The site on this target, a diguanylate cyclase from Planctomycetia (possibly a single domain of it), poses a problem of mixed chemistry. Its helices present small alanines and larger hydrophobic side chains among lysines and arginines, so a binder has to cover a nonpolar surface while accommodating the positive charges around it.

Target sequence: MIDPASLDHAIAAHAKWKFRLREAINTGQSEWTVEKVRPDDQCEFGKWLNSLPLPDRMRKEWREVKVLHAGFHAAAADVLASALAGRQSEAAAAIAPGGAFADVSTKLVRLITEWKKTAAGPQAR

The starting design is a helical minibinder of 64 residues: DDEDELEAYEGLFLLAEDDPELFPTAIDIVERNGGGNPKARRLIREMRKAHAAALRRRARRRRR

Predicted structure:
Amino acid sequence: MIDPASLDHAIAAHAKWKFRLREAINTGQSEWTVEKVRPDDQCEFGKWLNSLPLPDRMRKEWREVKVLHAGFHAAAADVLASALAGRQSEAAAAIAPGGAFADVSTKLVRLITEWKKTAAGPQAR
Amino acid sequence: DDEDELEAYEGLFLLAEDDPELFPTAIDIVERNGGGNPKARRLIREMRKAHAAALRRRARRRRR
């Protein structure tokens, strides 16, 4: 039902944002706007989550990932806003270990990784 | 293409540095998807070294 490769793609796509946010902090510039980053339903993964059949969307894994994914977008948008406003120290703290972005991003990746294990279980055959 | 893929792999490395338990996940994804790319193979080697260093650091903290 859920393809593990789709979850790998989601992990990789969201990991890219840590790299992009670090670059935004370093340069004070980004090709993305806060308004484009904040919504959790405009990225490929968000659209995919919302496209899943109702049985999948009723599962605990989907609900937990949905919440953390929204939190990821909110935290990423906050980091970008700080970086673009010239508040590099605030943005760097959020992306550093223990910061709000670091916390939500590692939790999201852990949760997607766990979902991948249950998606690859008996039905992988 | 290659640069976008490598940005994702560097992002995985950065996340795993934040939470070393993620290194196996990050390495696995890069191996499956980037194994033909020499730069991705270099990142895998660096991630393995960083993972080992993090495990050594954790072991030292548990000692008195």
């Amino acid at each position: 039902m859920i393809d593990p490769a789709s979850l790998d793609h989601a992990i990789a796509a969201h990991a890219k944002w840590k790299f992009r946010l670090r670059e935004a902090i370093n340069t004070g510039q980004s090709e993305w706007t806060v308004e484009k980053v904040r919504p959790d339903d405009q990225c490929e993964f968000g659209k995919w989550l919302n496209s899943l059949p109702l049985p999948d969307r009723m599962r605990k894994e989907w609900r937990e990932v949905k919440v953390l994914h929204a939190g990821f977008h909110a935290a990423a948008a906050d980091v970008l806003a700080s970086a673009l406003a010239g508040r590099q120290s605030e943005a760097a703290a959020a992306i550093a270990p223990g910061g709000a972005f670091a916390d939500v991003s590692t939790k999201l990746v852990r949760l997607i990784t766990e979902w991948k294990k249950t998606a690859a279980g008996p039905q992988a055959r | 293409d290659d640069e976008d893929e490598l940005e994702a792999y560097e992002g995985l490395f950065l996340l795993a540095e934040d939470d070393p338990e993620l290194f196996p996940t990050a390495i696995d994804i890069v191996e499956r998807n980037g194994g033909g790319n020499p730069k991705a193979r270099r990142l895998i080697r660096e991630m393995r070294k960083a993972h080992a260093a993090a495990l050594r650091r954790r072991a030292r903290r548990r000692r008195r």

All structures and binding effects described here are computational predictions that have yet to be confirmed by experiment. Each trial modifies the running best, initially the starting design, and is compared with it.

## Trial 1: position 15

Changing the binder's leucine 15 to aspartate is strongly disfavored by the calculation. The leucine lies against target Ala15 and Lys18, while the aspartate forms a salt bridge with Lys18 and a hydrogen bond to Ser105. Binder Asp4 also loses its salt bridge to target Arg20. The new polar contacts probably cannot repay the cost of stripping water from a carboxylate and giving up nonpolar packing.

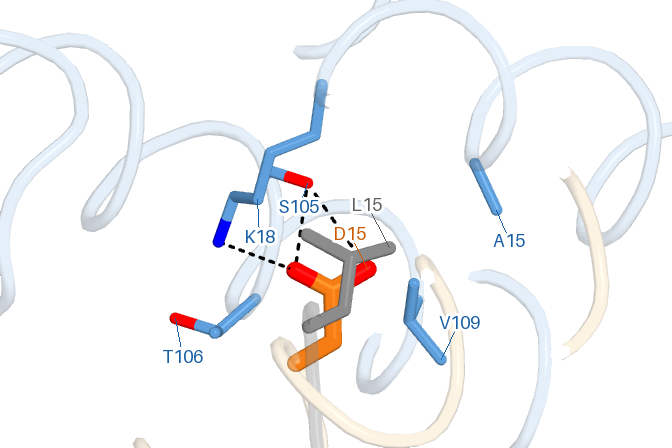
Leucine 15 to aspartate near target Ala15, Lys18 and Ser105, with the old side chain gray, the new one orange and target residues blue. The close-ups each come from a single predicted structure, whose polar contacts are dashed; the text goes by what most predictions agree on, which may be fewer bonds.

## Trial 2: positions 7 and 10

With glutamate 7 to glutamine and glutamate 10 to valine, the design ranks higher and becomes the running best. Binder Gln7 still rests on target Lys16 and Phe19, and binder Val10 keeps the contact with Phe19. The salt bridges from binder positions 4 and 7 to target Arg20 disappear. Neutral side chains may suit the aromatic ring better than carboxylates do, though neither substitution is tested alone.

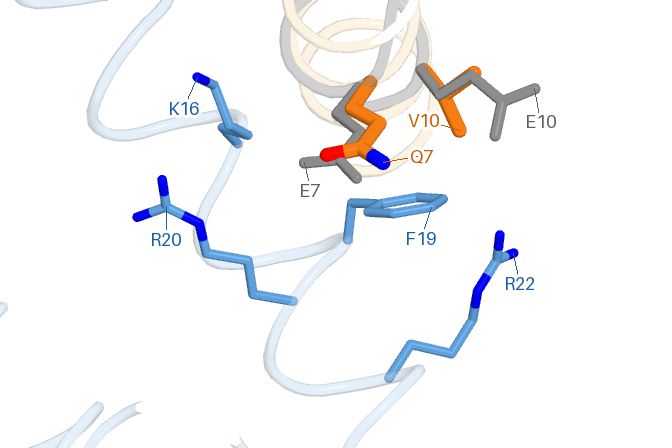
Glutamate 7 to glutamine and glutamate 10 to valine, with target Lys16, Phe19, Arg20 and Arg22.

## Trial 3: position 11

Substituting glycine 11 to alanine ranks far lower. The glycine only grazes target Ala15, Lys18 and Phe19, whereas the alanine's methyl group presses on Ala15 and Phe19. Contacts shift all along the first helix, with binder Gln7 leaving target Lys16, Leu14 leaving Lys18, and Leu15 leaving Ala15. Although alanine usually stabilizes a helix, here it seems to wedge a closely fitting one away from the target.

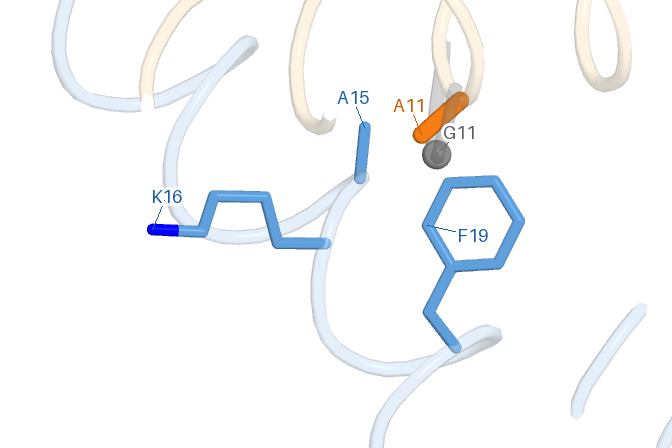
Glycine 11 to alanine, with target Ala15, Lys16 and Phe19.

## Trial 4: positions 7 and 25

The calculation disfavors the combination of glutamine 7 to leucine and threonine 25 to alanine. Binder Leu7 touches the same target residues as the glutamine, Lys16 and Phe19, and binder Ala25 stays against target Thr113. Binder Leu15 moves from target Lys18 to Ser105. These contacts offer no clear explanation, and either substitution could be responsible.

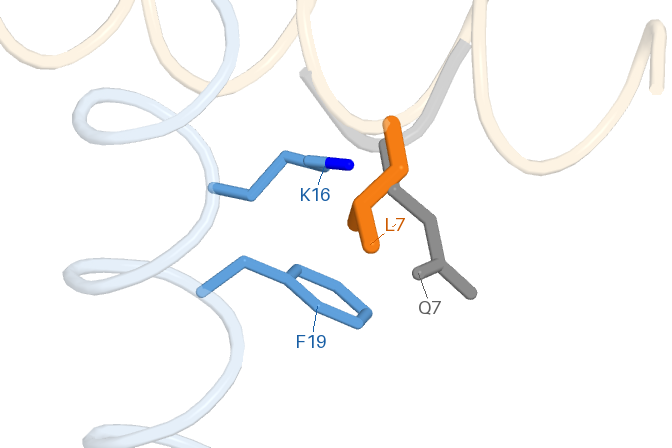
Glutamine 7 to leucine, with target Lys16 and Phe19.

## Trial 5: positions 8 and 21

Alanine 8 to leucine, together with glutamate 21 to methionine, ranks much lower. Binder Leu8 keeps the alanine's partners, target Ala12 and Lys16. Binder Met21 finds no lasting contact, where the glutamate had a salt bridge with target Arg110. Binder Val10 and Leu15 also slip off target Phe19 and Lys18, respectively. The lost charge, the added bulk or both may be at fault.

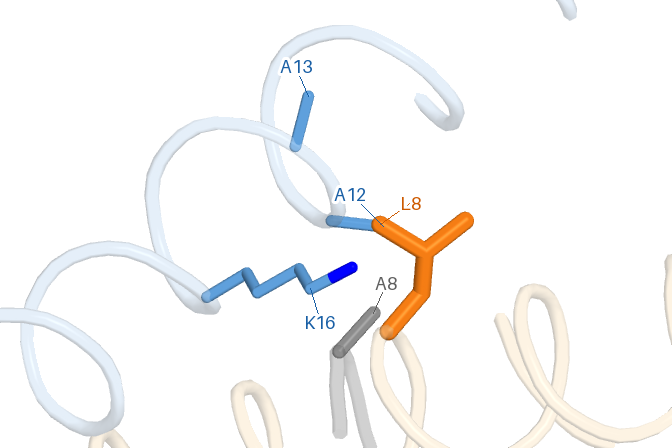
Alanine 8 to leucine, with target Ala12, Ala13 and Lys16.

## Trial 6: position 14

Leucine 14 to isoleucine is heavily disfavored by the calculation. The isoleucine retains the leucine's contact with target Lys18 and adds Arg22, but binder Val10 loses target Phe19 and binder Leu15 trades Lys18 for Ser105. The isomers are equally large, which suggests that shape matters: a branch next to the backbone may disturb how the helix sits.

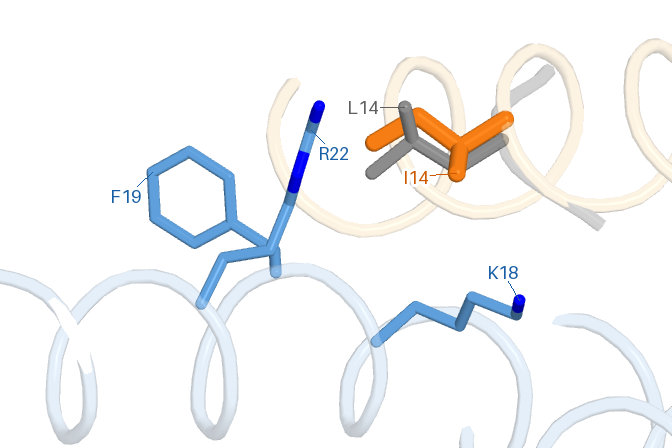
Leucine 14 to isoleucine, with target Lys18, Phe19 and Arg22.

## Trial 7: position 15

Shortening leucine 15 to valine is favored by the calculation, and this design takes over as the running best. The valine keeps target Ala15 and Lys18 and also reaches Thr106 and Val109. Binder Leu12 settles onto target Ile11 and Ala12, while binder Glu21 stops packing against target Arg110. A smaller side chain apparently lets the surfaces nest more closely. Read alongside the aspartate in trial 1, this points to a spot that prefers something compact and nonpolar.

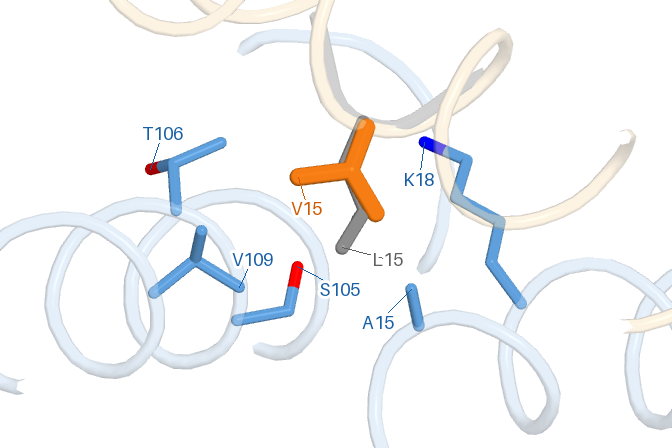
Leucine 15 to valine, with target Ala15, Lys18, Ser105, Thr106 and Val109.

## Trial 8: positions 22 and 29

The design carrying leucine 22 to valine and isoleucine 29 to threonine ranks far below the running best. Binder Leu22 spans target Thr106, Val109 and Arg110, but valine reaches only Arg110. Binder Ile29 sits on target Asp8 and Ile11, which threonine merely brushes. Binder Leu12 and Val15 also lose some of their new packing. The second helix probably needs its larger hydrophobic side chains to reach the target, though the two effects cannot be separated.

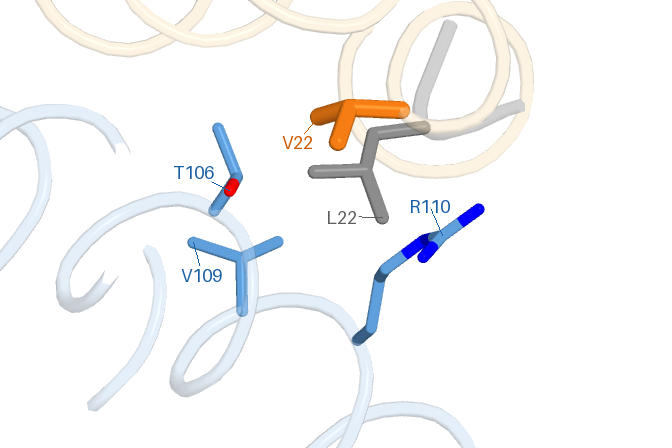
Leucine 22 to valine, with target Thr106, Val109 and Arg110.

## Trial 9: position 8

Alanine 8 to glutamine leaves the ranking essentially unchanged, so the alanine stays. Both binder residues contact target Ala12 and Lys16, and the other contacts hold steady. Since a longer side chain is tolerated, size alone at this position is an unlikely explanation for trial 5.

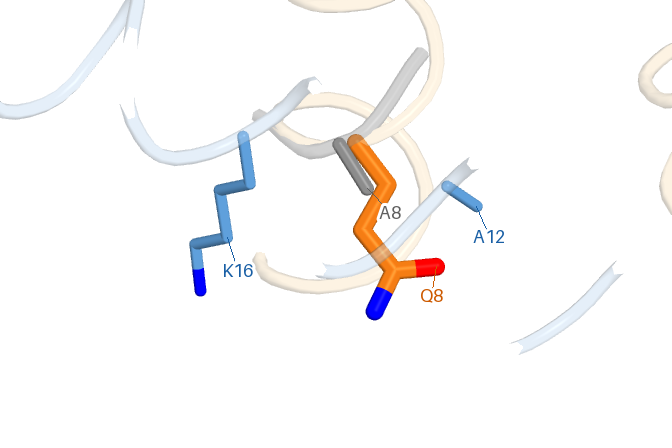
Alanine 8 to glutamine, with target Ala12 and Lys16.

## Trial 10: position 33

Asparagine 33 to tyrosine ranks higher and is carried forward in the running best. The asparagine has no stable partner on the target, while the tyrosine lies against target Asp8 and hydrogen-bonds to it. Binder Thr25 gains contact with target Ile11, and binder Gln7 loses Lys16. The long ring with its hydroxyl tip likely helps by extending the interface to a carboxylate that asparagine does not reach.

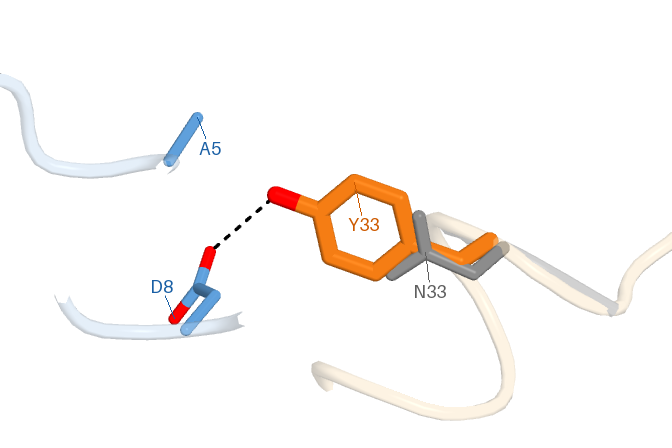
Asparagine 33 to tyrosine, with target Ala5 and Asp8.

## Trial 11: position 14

Made on the current running best, leucine 14 to isoleucine ranks lower. Here the binder's leucine touches target Lys18 and Phe19, and the isoleucine exchanges Phe19 for Arg22. Binder Thr25 also loses target Ile11. The penalty is milder than in trial 6, but both results suggest that leucine's shape fits this position better.

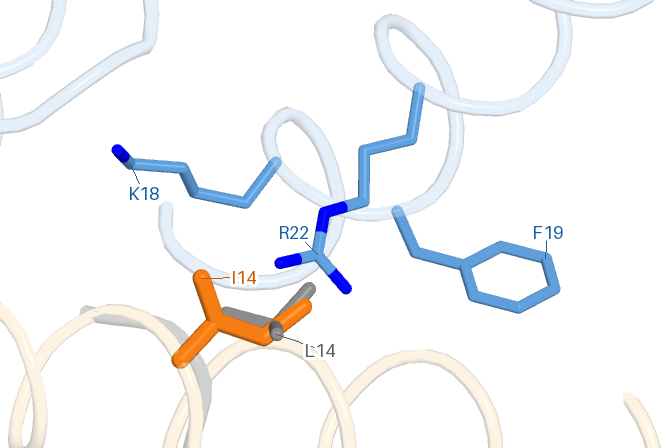
Leucine 14 to isoleucine, with target Lys18, Phe19 and Arg22.

## Trial 12: position 18

The calculation disfavors lengthening aspartate 18 to glutamate. The binder's aspartate forms a salt bridge with target Lys18, whereas the glutamate lies on target Ala102 and Thr106 without that pairing. Binder Thr25 comes away from target Ile11 as well. The extra methylene seems to carry the charge past its partner and into less suitable surroundings.

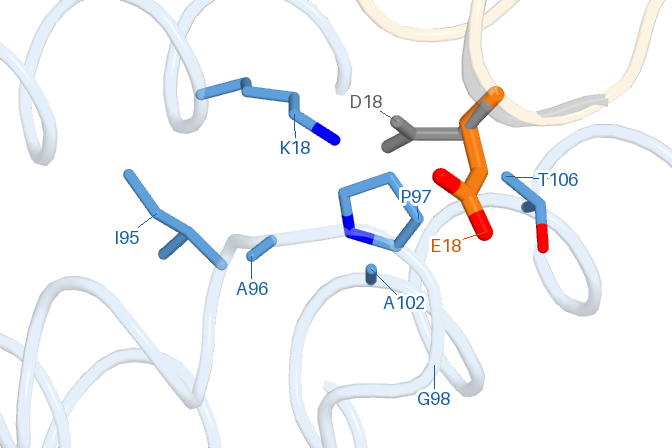
Aspartate 18 to glutamate, with target Lys18, Pro97, Ala102 and Thr106 among the residues drawn.

## Trial 13: positions 4 and 10

Aspartate 4 to glutamate with valine 10 to glutamine ranks about level with the running best, and neither is kept. Binder Glu4 preserves the salt bridge to target Lys16, and binder Gln10 takes the valine's place against target Phe19. Unless the effects cancel, both positions seem permissive, and position 10 need not be hydrophobic.

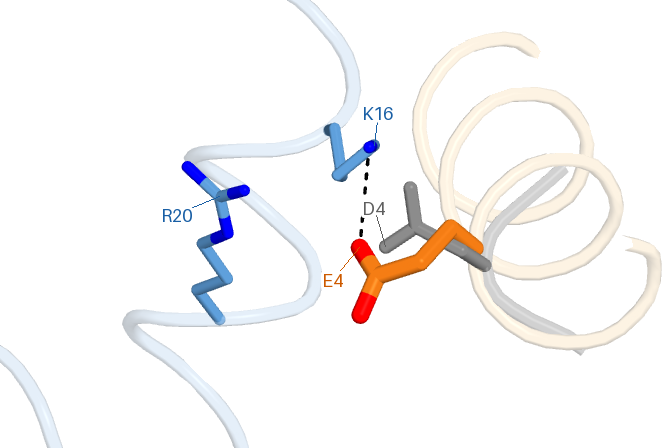
Aspartate 4 to glutamate, with target Lys16 and Arg20.

## Trial 14: position 19

Replacing the side chain in aspartate 19 to phenylalanine gives a lower rank. In the binder's loop between the first two helices, the aspartate touches target Thr106 and pairs with Arg110. The phenylalanine covers target Ala102 and Thr106 but cannot form the salt bridge. Although some contacts appear elsewhere, binder Val15 loses target Thr106, and binder Thr25 loses both target Ile11 and its hydrogen bond to Thr113. The ring's packing apparently does not make up for these losses.

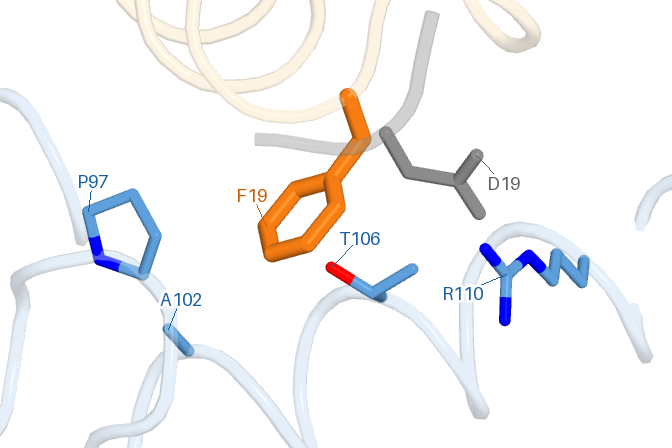
Aspartate 19 to phenylalanine, with target Pro97, Ala102, Thr106 and Arg110.

## Trial 15: position 21

Glutamate 21 to aspartate makes no appreciable difference to the ranking and is not adopted. The binder's glutamate by now only skims target Arg110, and the aspartate forms a salt bridge with it. That bridge may add little because binder Asp19 already pairs with the same arginine.

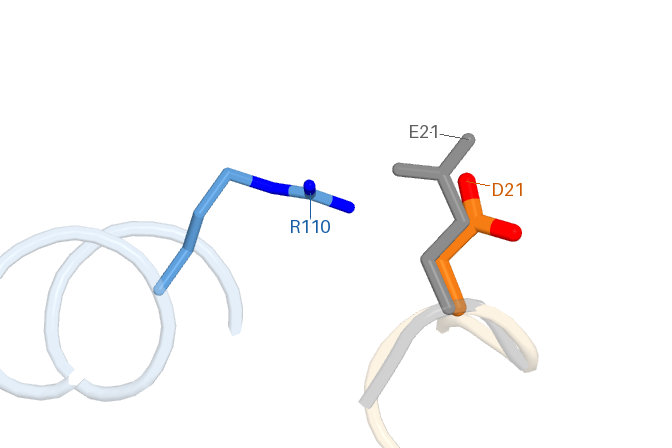
Glutamate 21 to aspartate, with target Arg110.

## Trial 16: positions 25 and 58

The calculation neither favors nor disfavors threonine 25 to glutamate combined with arginine 58 to alanine, so the running best stands. Binder Glu25 stays against target Thr113 but gives up the threonine's hydrogen bond to it and the contact with Ile11. It gains a salt bridge to target Lys116 as binder Asp28 loses its own, and it lies near the like-charged target Asp8. These changes may roughly offset each other. Position 58, in the binder's third helix, makes no consistent target contact in either form.

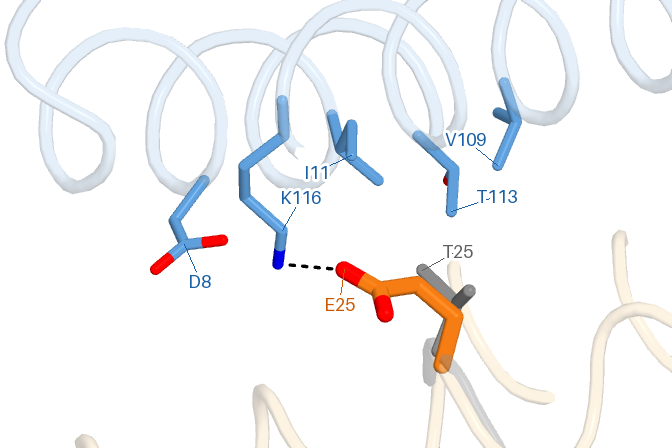
Threonine 25 to glutamate, with target Asp8, Ile11, Thr113 and Lys116.

## The final design

The best design overall comes from trial 10. It ranks far higher than the start, and its interface is predicted with confidence. It carries glutamate 7 to glutamine, glutamate 10 to valine, leucine 15 to valine and asparagine 33 to tyrosine.

Final sequence: DDEDELQAYVGLFLVAEDDPELFPTAIDIVERYGGGNPKARRLIREMRKAHAAALRRRARRRRR

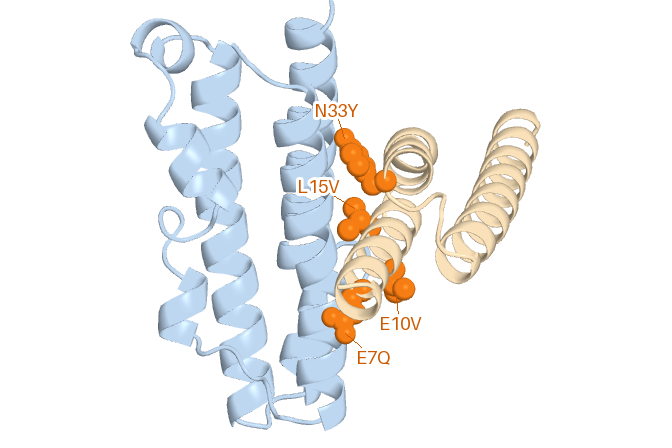
The final complex, with the target pale blue, the binder pale orange and the side chains that differ from the start as orange spheres.

## What this target wants

On the binder's first helix, the predictions favor a close, mostly nonpolar fit: Gly11 facing target Ala15 and Phe19, Leu14 against target Lys18 and Phe19, and a compact Val15 against target Ala15, Thr106 and Val109. Neutral residues at binder positions 7 and 10, beside target Phe19, are favored as a pair.

On the second helix, they favor keeping the larger hydrophobic residues, Leu22 on target Thr106, Val109 and Arg110, and Ile29 on target Asp8 and Ile11, although these were only changed together. Binder Tyr33 extends the interface by hydrogen-bonding to target Asp8. Short acidic side chains are preferred at binder positions 18 and 19, where they pair with target Lys18 and Arg110. Binder positions 4, 8, 10, 21 and 25 appear to tolerate some polar alternatives.

The calculation argues against even a methyl side chain at binder position 11, isoleucine at 14, a carboxylate at 15, a longer acid at 18, an aromatic ring at 19, and shrinking 22 and 29 together. Despite the target's many positive charges, new salt bridges bring no predicted gain in these trials, and the favored designs are those that appear to fit its surface better.